Biochemist: The target is a DNA-binding CsgD family transcriptional regulator from Rhizobiaceae.

Target sequence: MALRYGFEHFGVLQLANEHETSLLASRLLLHDLPAGLAETYDKRYRFNDSAFFKSFYKSTIPTVWRASDRPENGLREGSDFLDQIGFDMALSIPVHSVAGTRYVVLFLGDGEDIERDAHFEICYEANCAFDYYYRQVLANKAGMGLTPRETEILRWISYGKTASEIALIVSVSEHTVNSHTATILKKLDVVNRTQMVAKAIREQIIQ

Starting minibinder: SRERPRRAFVRILIIVAAAVVQAAADGDGDGEVKGFRVNDAVADDPKIKAIAERIFDTGDYSDENFEELGEEIAK

Predicted structure:
């Protein structure tokens, strides 16, 4: 069988903390994968089950992954994403936002190795497309839907201020601070202040 | 060959522009980025492909060129 070069599919993934278990669908921001593929994968597996996706935490440069690179051990049967989509080659291009959120631009296909000059050109042009997507979509939605006031209150919470202290700082009632705090908990999908601060830092809503 | 990367990047440009159009239609404020999958009919539209091919062939990834692509997709 002749090897061929060609990328059939494209994706942009947001990386989670390496230790978090998450749905593939929740990490796959932008793509042209076959309809229902992420949902089907998520019925039995999570993002961290795939050796291919785990490889994103091991390199800071663009890499080519082949199906033959899959380790023989430690995998649940059928858990590798490349097995699900049926291609033998992937190019992963790590990128990050100015806030430090990590993303991977992903190309999937089959075929022969990519020549070095083509590889560099593909990586540069993928970054240009990602930059436009980032500026138009991701940067506008940063902060997980928190308003500027909610972000300000969250920052004071992260400094260990009480609701009464925050009320003085931002010139509102303590009731208003508690209302904002309840809203922040709901928006971040957490249940207490410790989880709120940990998630806010992990997701780089605050520093 | 330039031809193989060309097909992939033409699709990328279309997918990115379509995501931007969808995000604008969804409005501001919630902050949650939902996954976006491009419709195959949009990705295969000859007028849309011609604009994306021109952007790739010129290498001019300006906001104006992406906006032109997005306007055609929004039709």
């Amino acid at each position: 069988m002749a090897l061929r070069y060609g990328f059939e599919h494209f994706g942009v993934l947001q990386l989670a903390n390496e230790h978090e278990t998450s749905l593939l669908a929740s990490r796959l921001l932008l793509h042209d994968l076959p309809a229902g593929l992420a949902e089907t994968y998520d019925k039995r597996y999570r993002f961290n089950d795939s050796a291919f996706f785990k490889s994103f935490y091991k390199s800071t440069i663009p890499t080519v992954w082949r199906a033959s690179d899959r380790p023989e051990n430690g995998l649940r049967e059928g858990s590798d994403f490349l097995d699900q989509i049926g291609f033998d080659m992937a190019l992963s291009i790590p990128v990050h936002s100015v806030a430090g959120t990590r993303y991977v631009v992903l190309f999937l296909g089959d075929g022969e190795d990519i020549e070095r000059d083509a590889h560099f050109e593909i990586c540069y042009e993928a970054n240009c497309a990602f930059d436009y997507y980032y500026r138009q979509v991701l940067a506008n939605k940063a902060g997980m839907g928190l308003t500027p006031r909610e972000t300000e209150i969250l920052r004071w919470i992260s400094y260990g201020k009480t609701a009464s202290e925050i009320a003085l700082i931002v010139s509102v009632s303590e009731h208003t601070v508690n209302s904002h705090t309840a809203t922040i908990l709901k928006k971040l999908d957490v249940v207490n202040r410790t989880q709120m601060v940990a998630k806010a830092i992990r997701e780089q809503i605050i520093q | 060959s330039r031809e193989r990367p060309r097909r992939a990047f033409v699709r990328i440009l279309i997918i990115v522009a379509a995501a931007v159009v969808q995000a604008a239609a969804d409005g501001d404020g919630d902050g949650e980025v939902k996954g976006f999958r491009v419709n195959d009919a949009v990705a295969d539209d000859p007028k849309i492909k011609a604009i994306a091919e021109r952007i790739f062939d010129t290498g001019d990834y300006s906001d104006e060129n992406f906006e032109e692509l997005g306007e055609e997709i929004a039709k």

Every structure and binding outcome here comes from computation rather than experiment.

Could Arg4Gln+Val16Gln+Val33Asp give the binder a tighter hold on the target?

Structural biologist: In the binder's first helix, Arg4 has no steady partner and Val16 meets target Ala129, Tyr132 and Tyr133; loop residue Val33 touches target Leu138 and Lys141. The predicted hold is far looser, with no reliable placement of the binder. Making two hydrophobic contacts polar may be responsible.

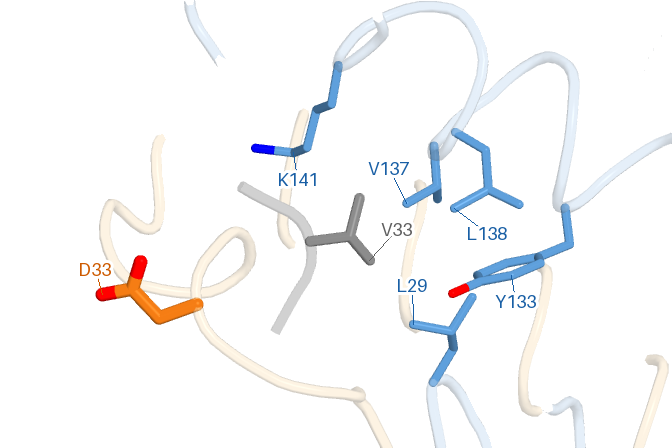
Val33Asp overlaid on the starting pose near target Leu138 and Lys141, with the old side chain gray, the new orange and target residues blue. In every panel, a dashed line is a polar contact in that particular model; the description keeps to bonds found in a majority of the models.

Biochemist: Does the Pro5Tyr variant lose affinity for the target?

Structural biologist: Binder Pro5, in the first helix, touches target Tyr5 and Ile122. The variant gains greatly in predicted affinity and becomes the incumbent. Tyrosine keeps both partners and adds target Glu121, while binder Arg4 gains backbone hydrogen bonds. Tyrosine may fill this site better and suit the helix better than proline.

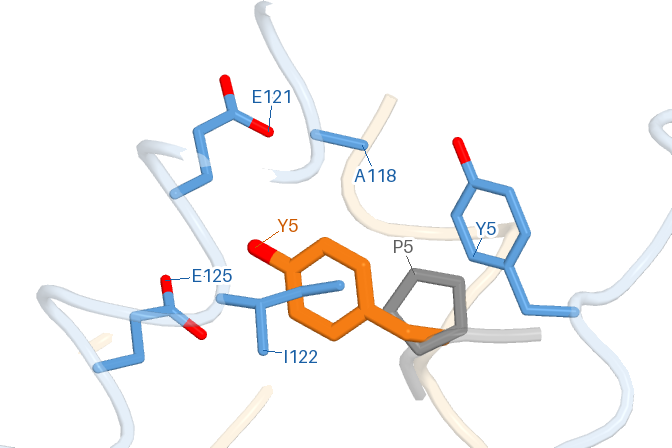
Pro5Tyr beside target Tyr5, Glu121 and Ile122.

Biochemist: Would Arg4Gln be a step backward for this binder?

Structural biologist: Binder Arg4 now hydrogen-bonds to target Leu3 and Tyr5 and forms salt bridges with Glu112 and Glu115. The prediction is more like standing still. Glutamine settles against target Ile114 and Glu115, bonding to the latter's backbone, which may compensate.

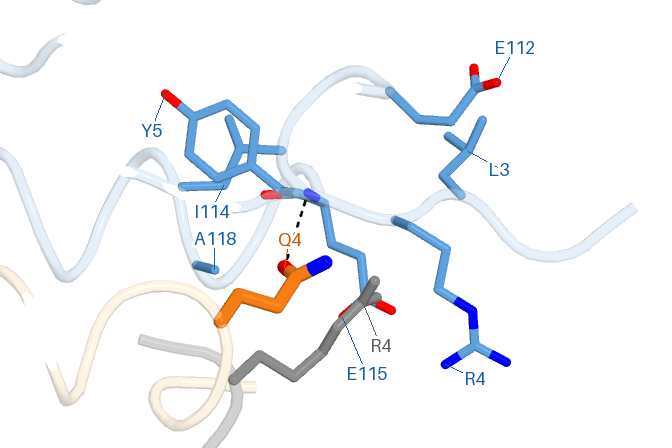
Arg4Gln among target Leu3, Glu112, Ile114 and Glu115.

Biochemist: How does Phe36Ser alter the interaction with the target?

Structural biologist: Phe36, on the binder's strand, rests on target Leu30 and pairs with the backbone of Leu29 and His31. The modelled interaction is essentially unaltered. Serine loses the packing but keeps the backbone hydrogen bonds, suggesting that these matter more.

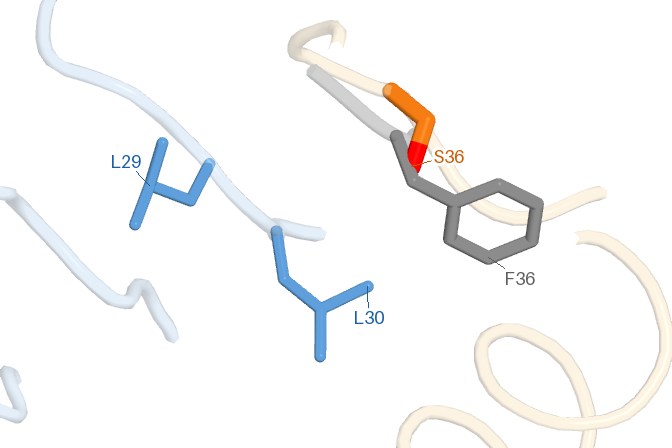
Phe36Ser beside target Leu29 and Leu30.

Biochemist: Could Arg2Asn+Asp63Met tighten the binder's hold?

Structural biologist: Binder Arg2, in the first helix, pairs with target Glu125; Asp63, in the fourth, pairs with target Arg135 and touches Tyr132. A far looser hold is predicted. Asn2 has no stable contact, and Met63 lies against target Tyr132 and Gln136. Losing two salt bridges probably hurts, though their shares are unknown.

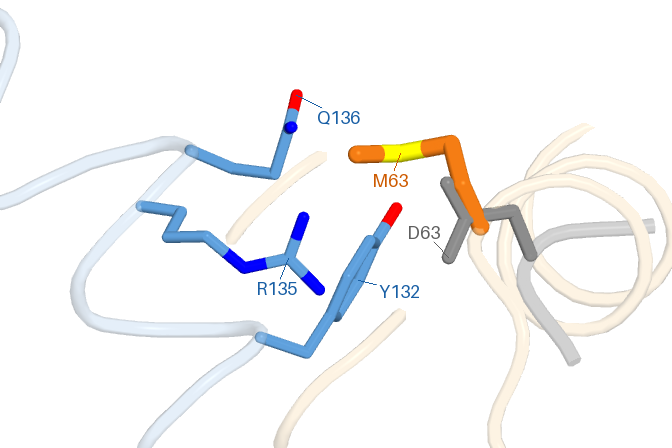
Asp63Met near target Tyr132, Arg135 and Gln136.

Biochemist: Does Glu3Arg+Tyr5Trp+Gly31Pro lose affinity?

Structural biologist: Binder Tyr5 contacts target Tyr5, Glu121 and Ile122, while helical Glu3 and loop Gly31 only graze the target. Predicted affinity is lost. Tryptophan shifts toward target Phe7 and Ile114, and the other two add no firm contacts. Binder Val33 also loses its packing and Val38 its backbone pairing, which may contribute.

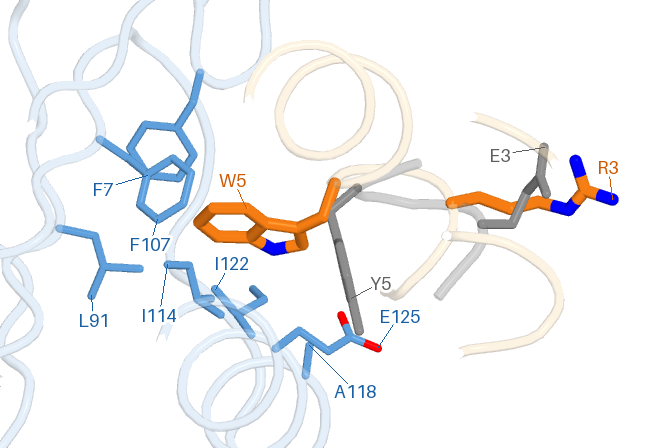
Tyr5Trp and Glu3Arg with target Phe7, Ile114 and Ile122.

Biochemist: Would Ile15Arg be a step backward?

Structural biologist: Ile15, on the binder's first helix, lies against target Phe10, Leu30 and Asp32. Yes, predicted binding worsens. Arginine keeps only Phe10 of those partners, and its charge probably suits this largely hydrophobic patch poorly.

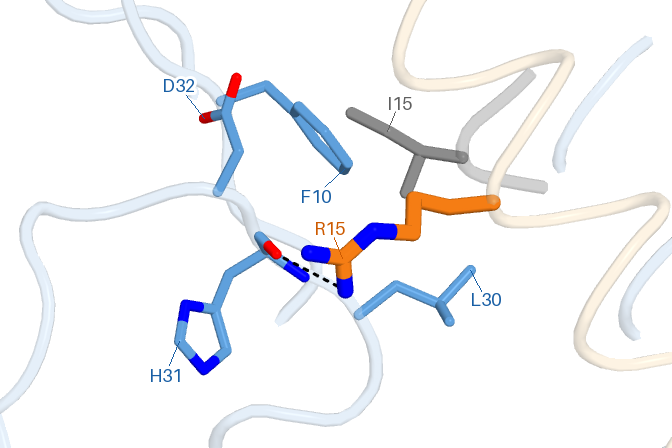
Ile15Arg near target Phe10, Leu30 and Asp32.

Biochemist: Tell me how Tyr5Arg+Ile15Asn alters the interaction.

Structural biologist: Binder Tyr5 meets target Tyr5, Glu121 and Ile122, and Ile15 covers the patch just described. The computed interaction is diminished. Arg5 forms salt bridges with target Glu121 and Glu125, but binder Arg2 loses its own to Glu125. Asn15 still touches target Phe10 and Leu30, where a polar amide may be unfavorable.

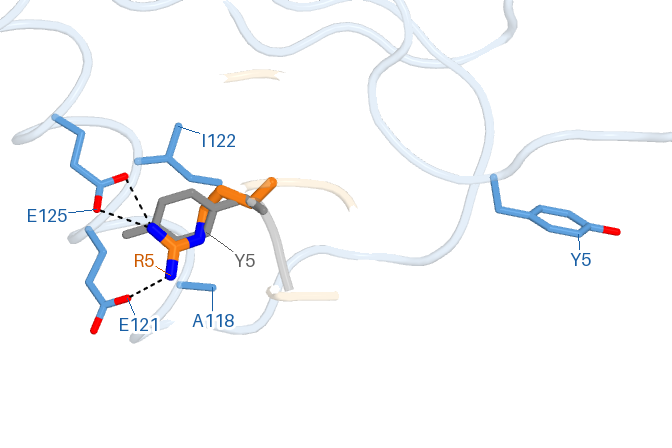
Tyr5Arg beside target Glu121, Ile122 and Glu125.

Biochemist: Could Tyr5Trp alone give a tighter hold?

Structural biologist: It replaces the same tyrosine against target Tyr5, Glu121 and Ile122. No, the expected hold is looser. Tryptophan keeps target Ile122 but trades the others for Phe7, Ile114 and Ala118. The larger ring apparently fits differently, so aromatic bulk alone seems insufficient.

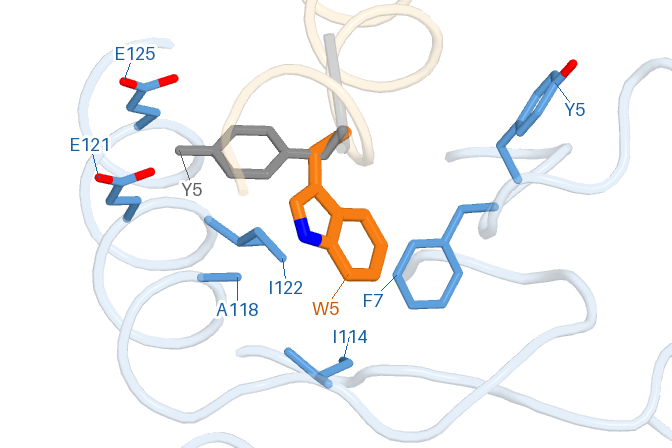
Tyr5Trp among target Phe7, Ile114, Ala118 and Ile122.

Biochemist: Does the Tyr61Glu variant lose affinity?

Structural biologist: Tyr61, in a binder loop, hydrogen-bonds to target Glu125 and rests against it and Cys128. Yes, predicted affinity falls. Glutamate gives up those contacts and puts a negative charge beside Glu125, probably causing repulsion.

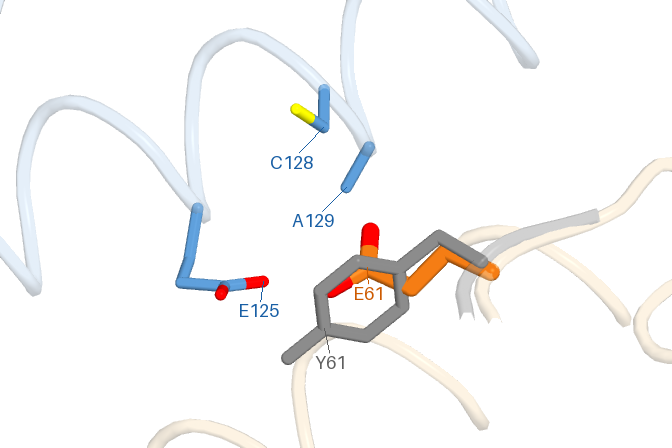
Tyr61Glu near target Glu125 and Cys128.

Biochemist: Would Ile12Leu+Phe36Val set the binder back?

Structural biologist: Binder Ile12, in the first helix, touches target Phe10 and Phe107, while Phe36 lies on target Leu30. This is a predicted step forward, and both substitutions join Pro5Tyr in the incumbent. Leu12 keeps only Phe10; Val36 preserves both packing and strand pairing. Binder Arg2 and Arg4 shift contacts, but nothing clearly explains the gain.

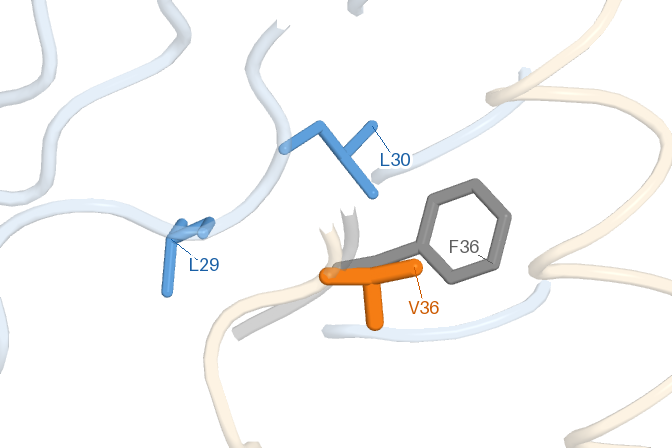
Phe36Val beside target Leu29 and Leu30.

Biochemist: How does Gly35Thr alter the interaction?

Structural biologist: Binder Gly35, just before the strand, only brushes target Leu28 and Leu29. The modelled interaction stays about the same, so the incumbent stands. Threonine packs against Leu28 and hydrogen-bonds to its backbone, apparently for little net benefit.

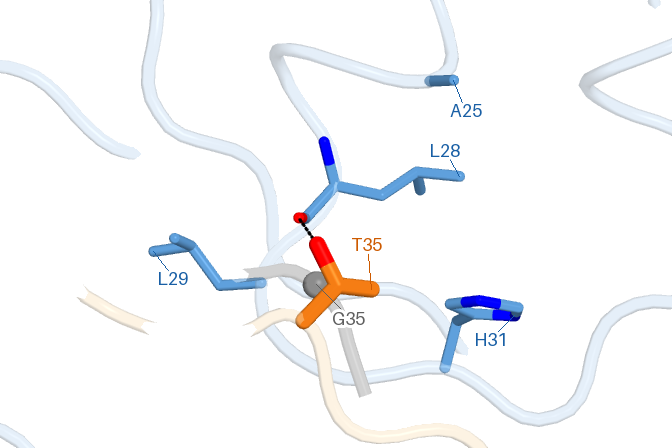
Gly35Thr near target Leu28 and Leu29.

Biochemist: Could Ser1Tyr+Val36Tyr+Asp63Ala tighten the hold?

Structural biologist: The binder's terminal Ser1 hardly reaches the target, Val36 pairs with the target's strand, and Asp63 engages target Tyr132 and Arg135. The predicted hold is looser. Tyr1 makes little contact, Tyr36 keeps the strand contacts, and Ala63 only skims Tyr132. The missing salt bridge is a plausible cause, though not isolated.

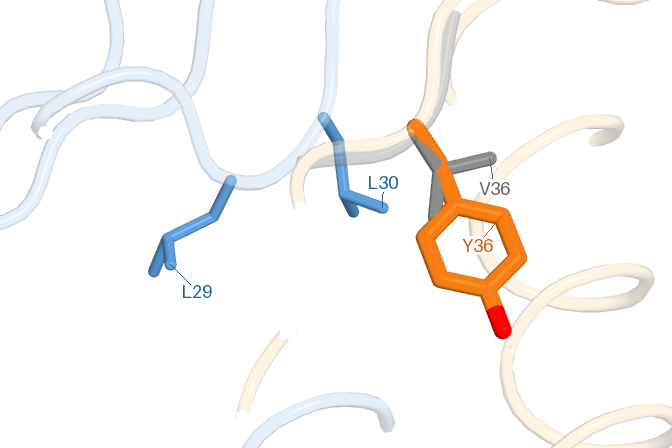
Val36Tyr beside target Leu29 and Leu30.

Biochemist: Does Leu12Phe+Ile15Ala+Gly35Thr lose affinity?

Structural biologist: Binder Leu12 touches only target Phe10, Ile15 meets target Phe10 and Leu30, and Gly35 makes scant contact. No, it gains predicted affinity and becomes the incumbent. Phe12 reaches target Phe10, Val12, Val105, Phe107, Ala126 and Ala129. Ala15 keeps both partners, and Thr35 again bonds to target Leu28. Since threonine alone changes little, filling this hydrophobic pocket is the likely reason, perhaps with alanine making room.

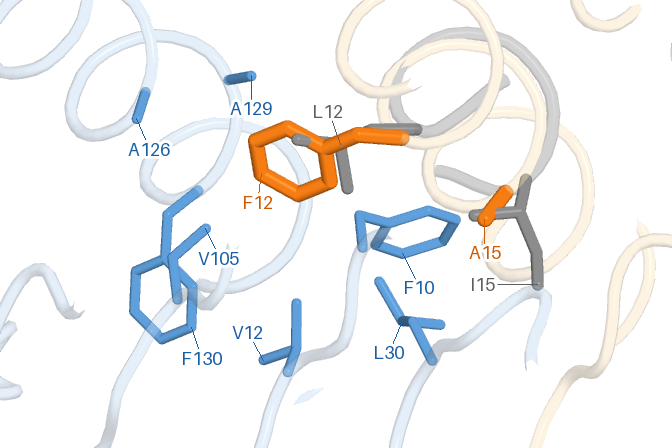
Leu12Phe and Ile15Ala among target Phe10, Val12, Leu30, Val105 and Ala126.

Biochemist: Would Val16Ile+Glu32Gln be a step backward?

Structural biologist: Binder Val16 sits against target Tyr132 and Tyr133, and loop Glu32 grazes target Lys141. In the predictions it amounts to standing still, and neither substitution is kept. Ile16 adds target Ala129 while binder Ala23 loses target Val137, possibly an even trade. Gln32 stays peripheral.

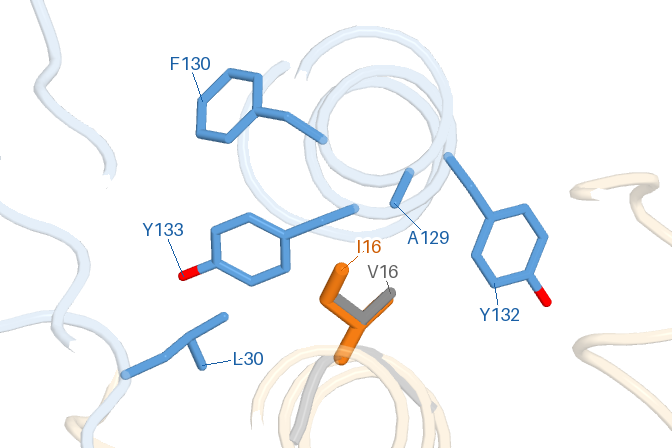
Val16Ile near target Ala129, Tyr132 and Tyr133.

Biochemist: Tell me how Phe12Arg+Glu32Lys alters the interaction.

Structural biologist: Binder Phe12 fills the hydrophobic pocket, while Glu32 sits at the margin by target Lys141. The predicted interaction is diminished. Arg12 hydrogen-bonds to the backbone of target Ala126 but loses Val12, Phe107 and Ala129; binder Lys32 remains marginal. A charge in that pocket is probably the larger cost.

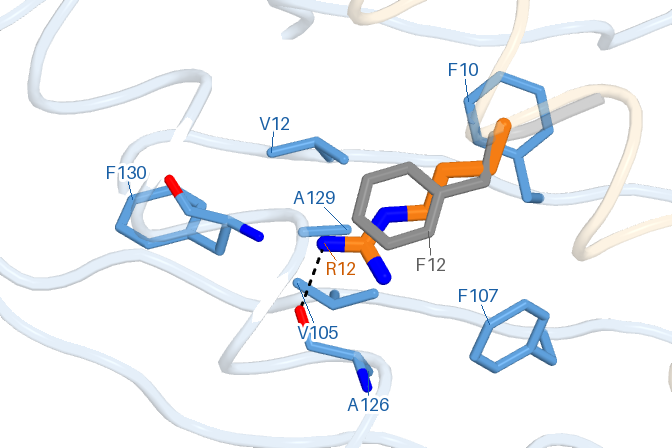
Phe12Arg among target Phe10, Val105, Phe107 and Ala126.

Biochemist: Which design ranks best overall?

Structural biologist: The one carrying Pro5Tyr+Ile12Phe+Ile15Ala+Gly35Thr+Phe36Val, which is predicted to bind far better than the start, with a confidently modelled interface.

Its sequence: SRERYRRAFVRFLIAVAAAVVQAAADGDGDGEVKTVRVNDAVADDPKIKAIAERIFDTGDYSDENFEELGEEIAK

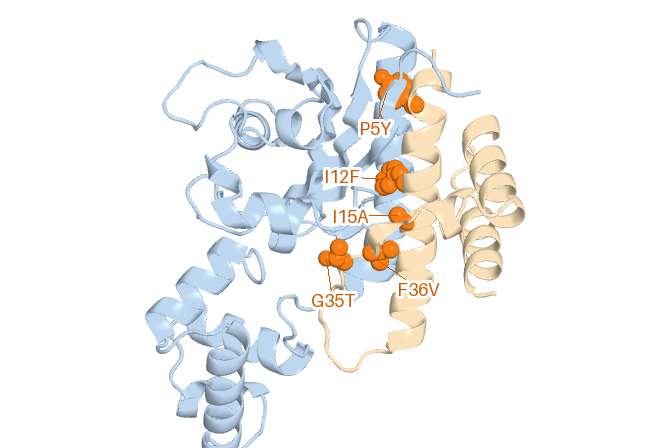
The final complex, with the target pale blue, the binder pale orange and side chains that differ from the start as orange spheres.

Biochemist: What does this target want from a binder?

Structural biologist: The predictions favor a first helix with a well-fitted hydrophobic face. That means tyrosine at binder position 5 against target Ile122, and phenylalanine at 12, accompanied by alanine at 15, in the pocket around target Phe10 and Phe107. Valine or isoleucine at binder position 16 suits target Tyr132 and Tyr133.

The binder's strand pairs with target Leu29 and His31 through its backbone, so position 36 needs no large ring. Around this core, the favored designs keep binder Tyr61 and Arg2 at target Glu125, and binder Asp63 at target Arg135.

The predictions disfavor proline or tryptophan at binder position 5, arginine at 15 and glutamate at 61. Less certainly, because the evidence comes from combined substitutions, they also disfavor charge at 12, polar side chains at 16 and 33, and removing the salt bridges at 2 and 63.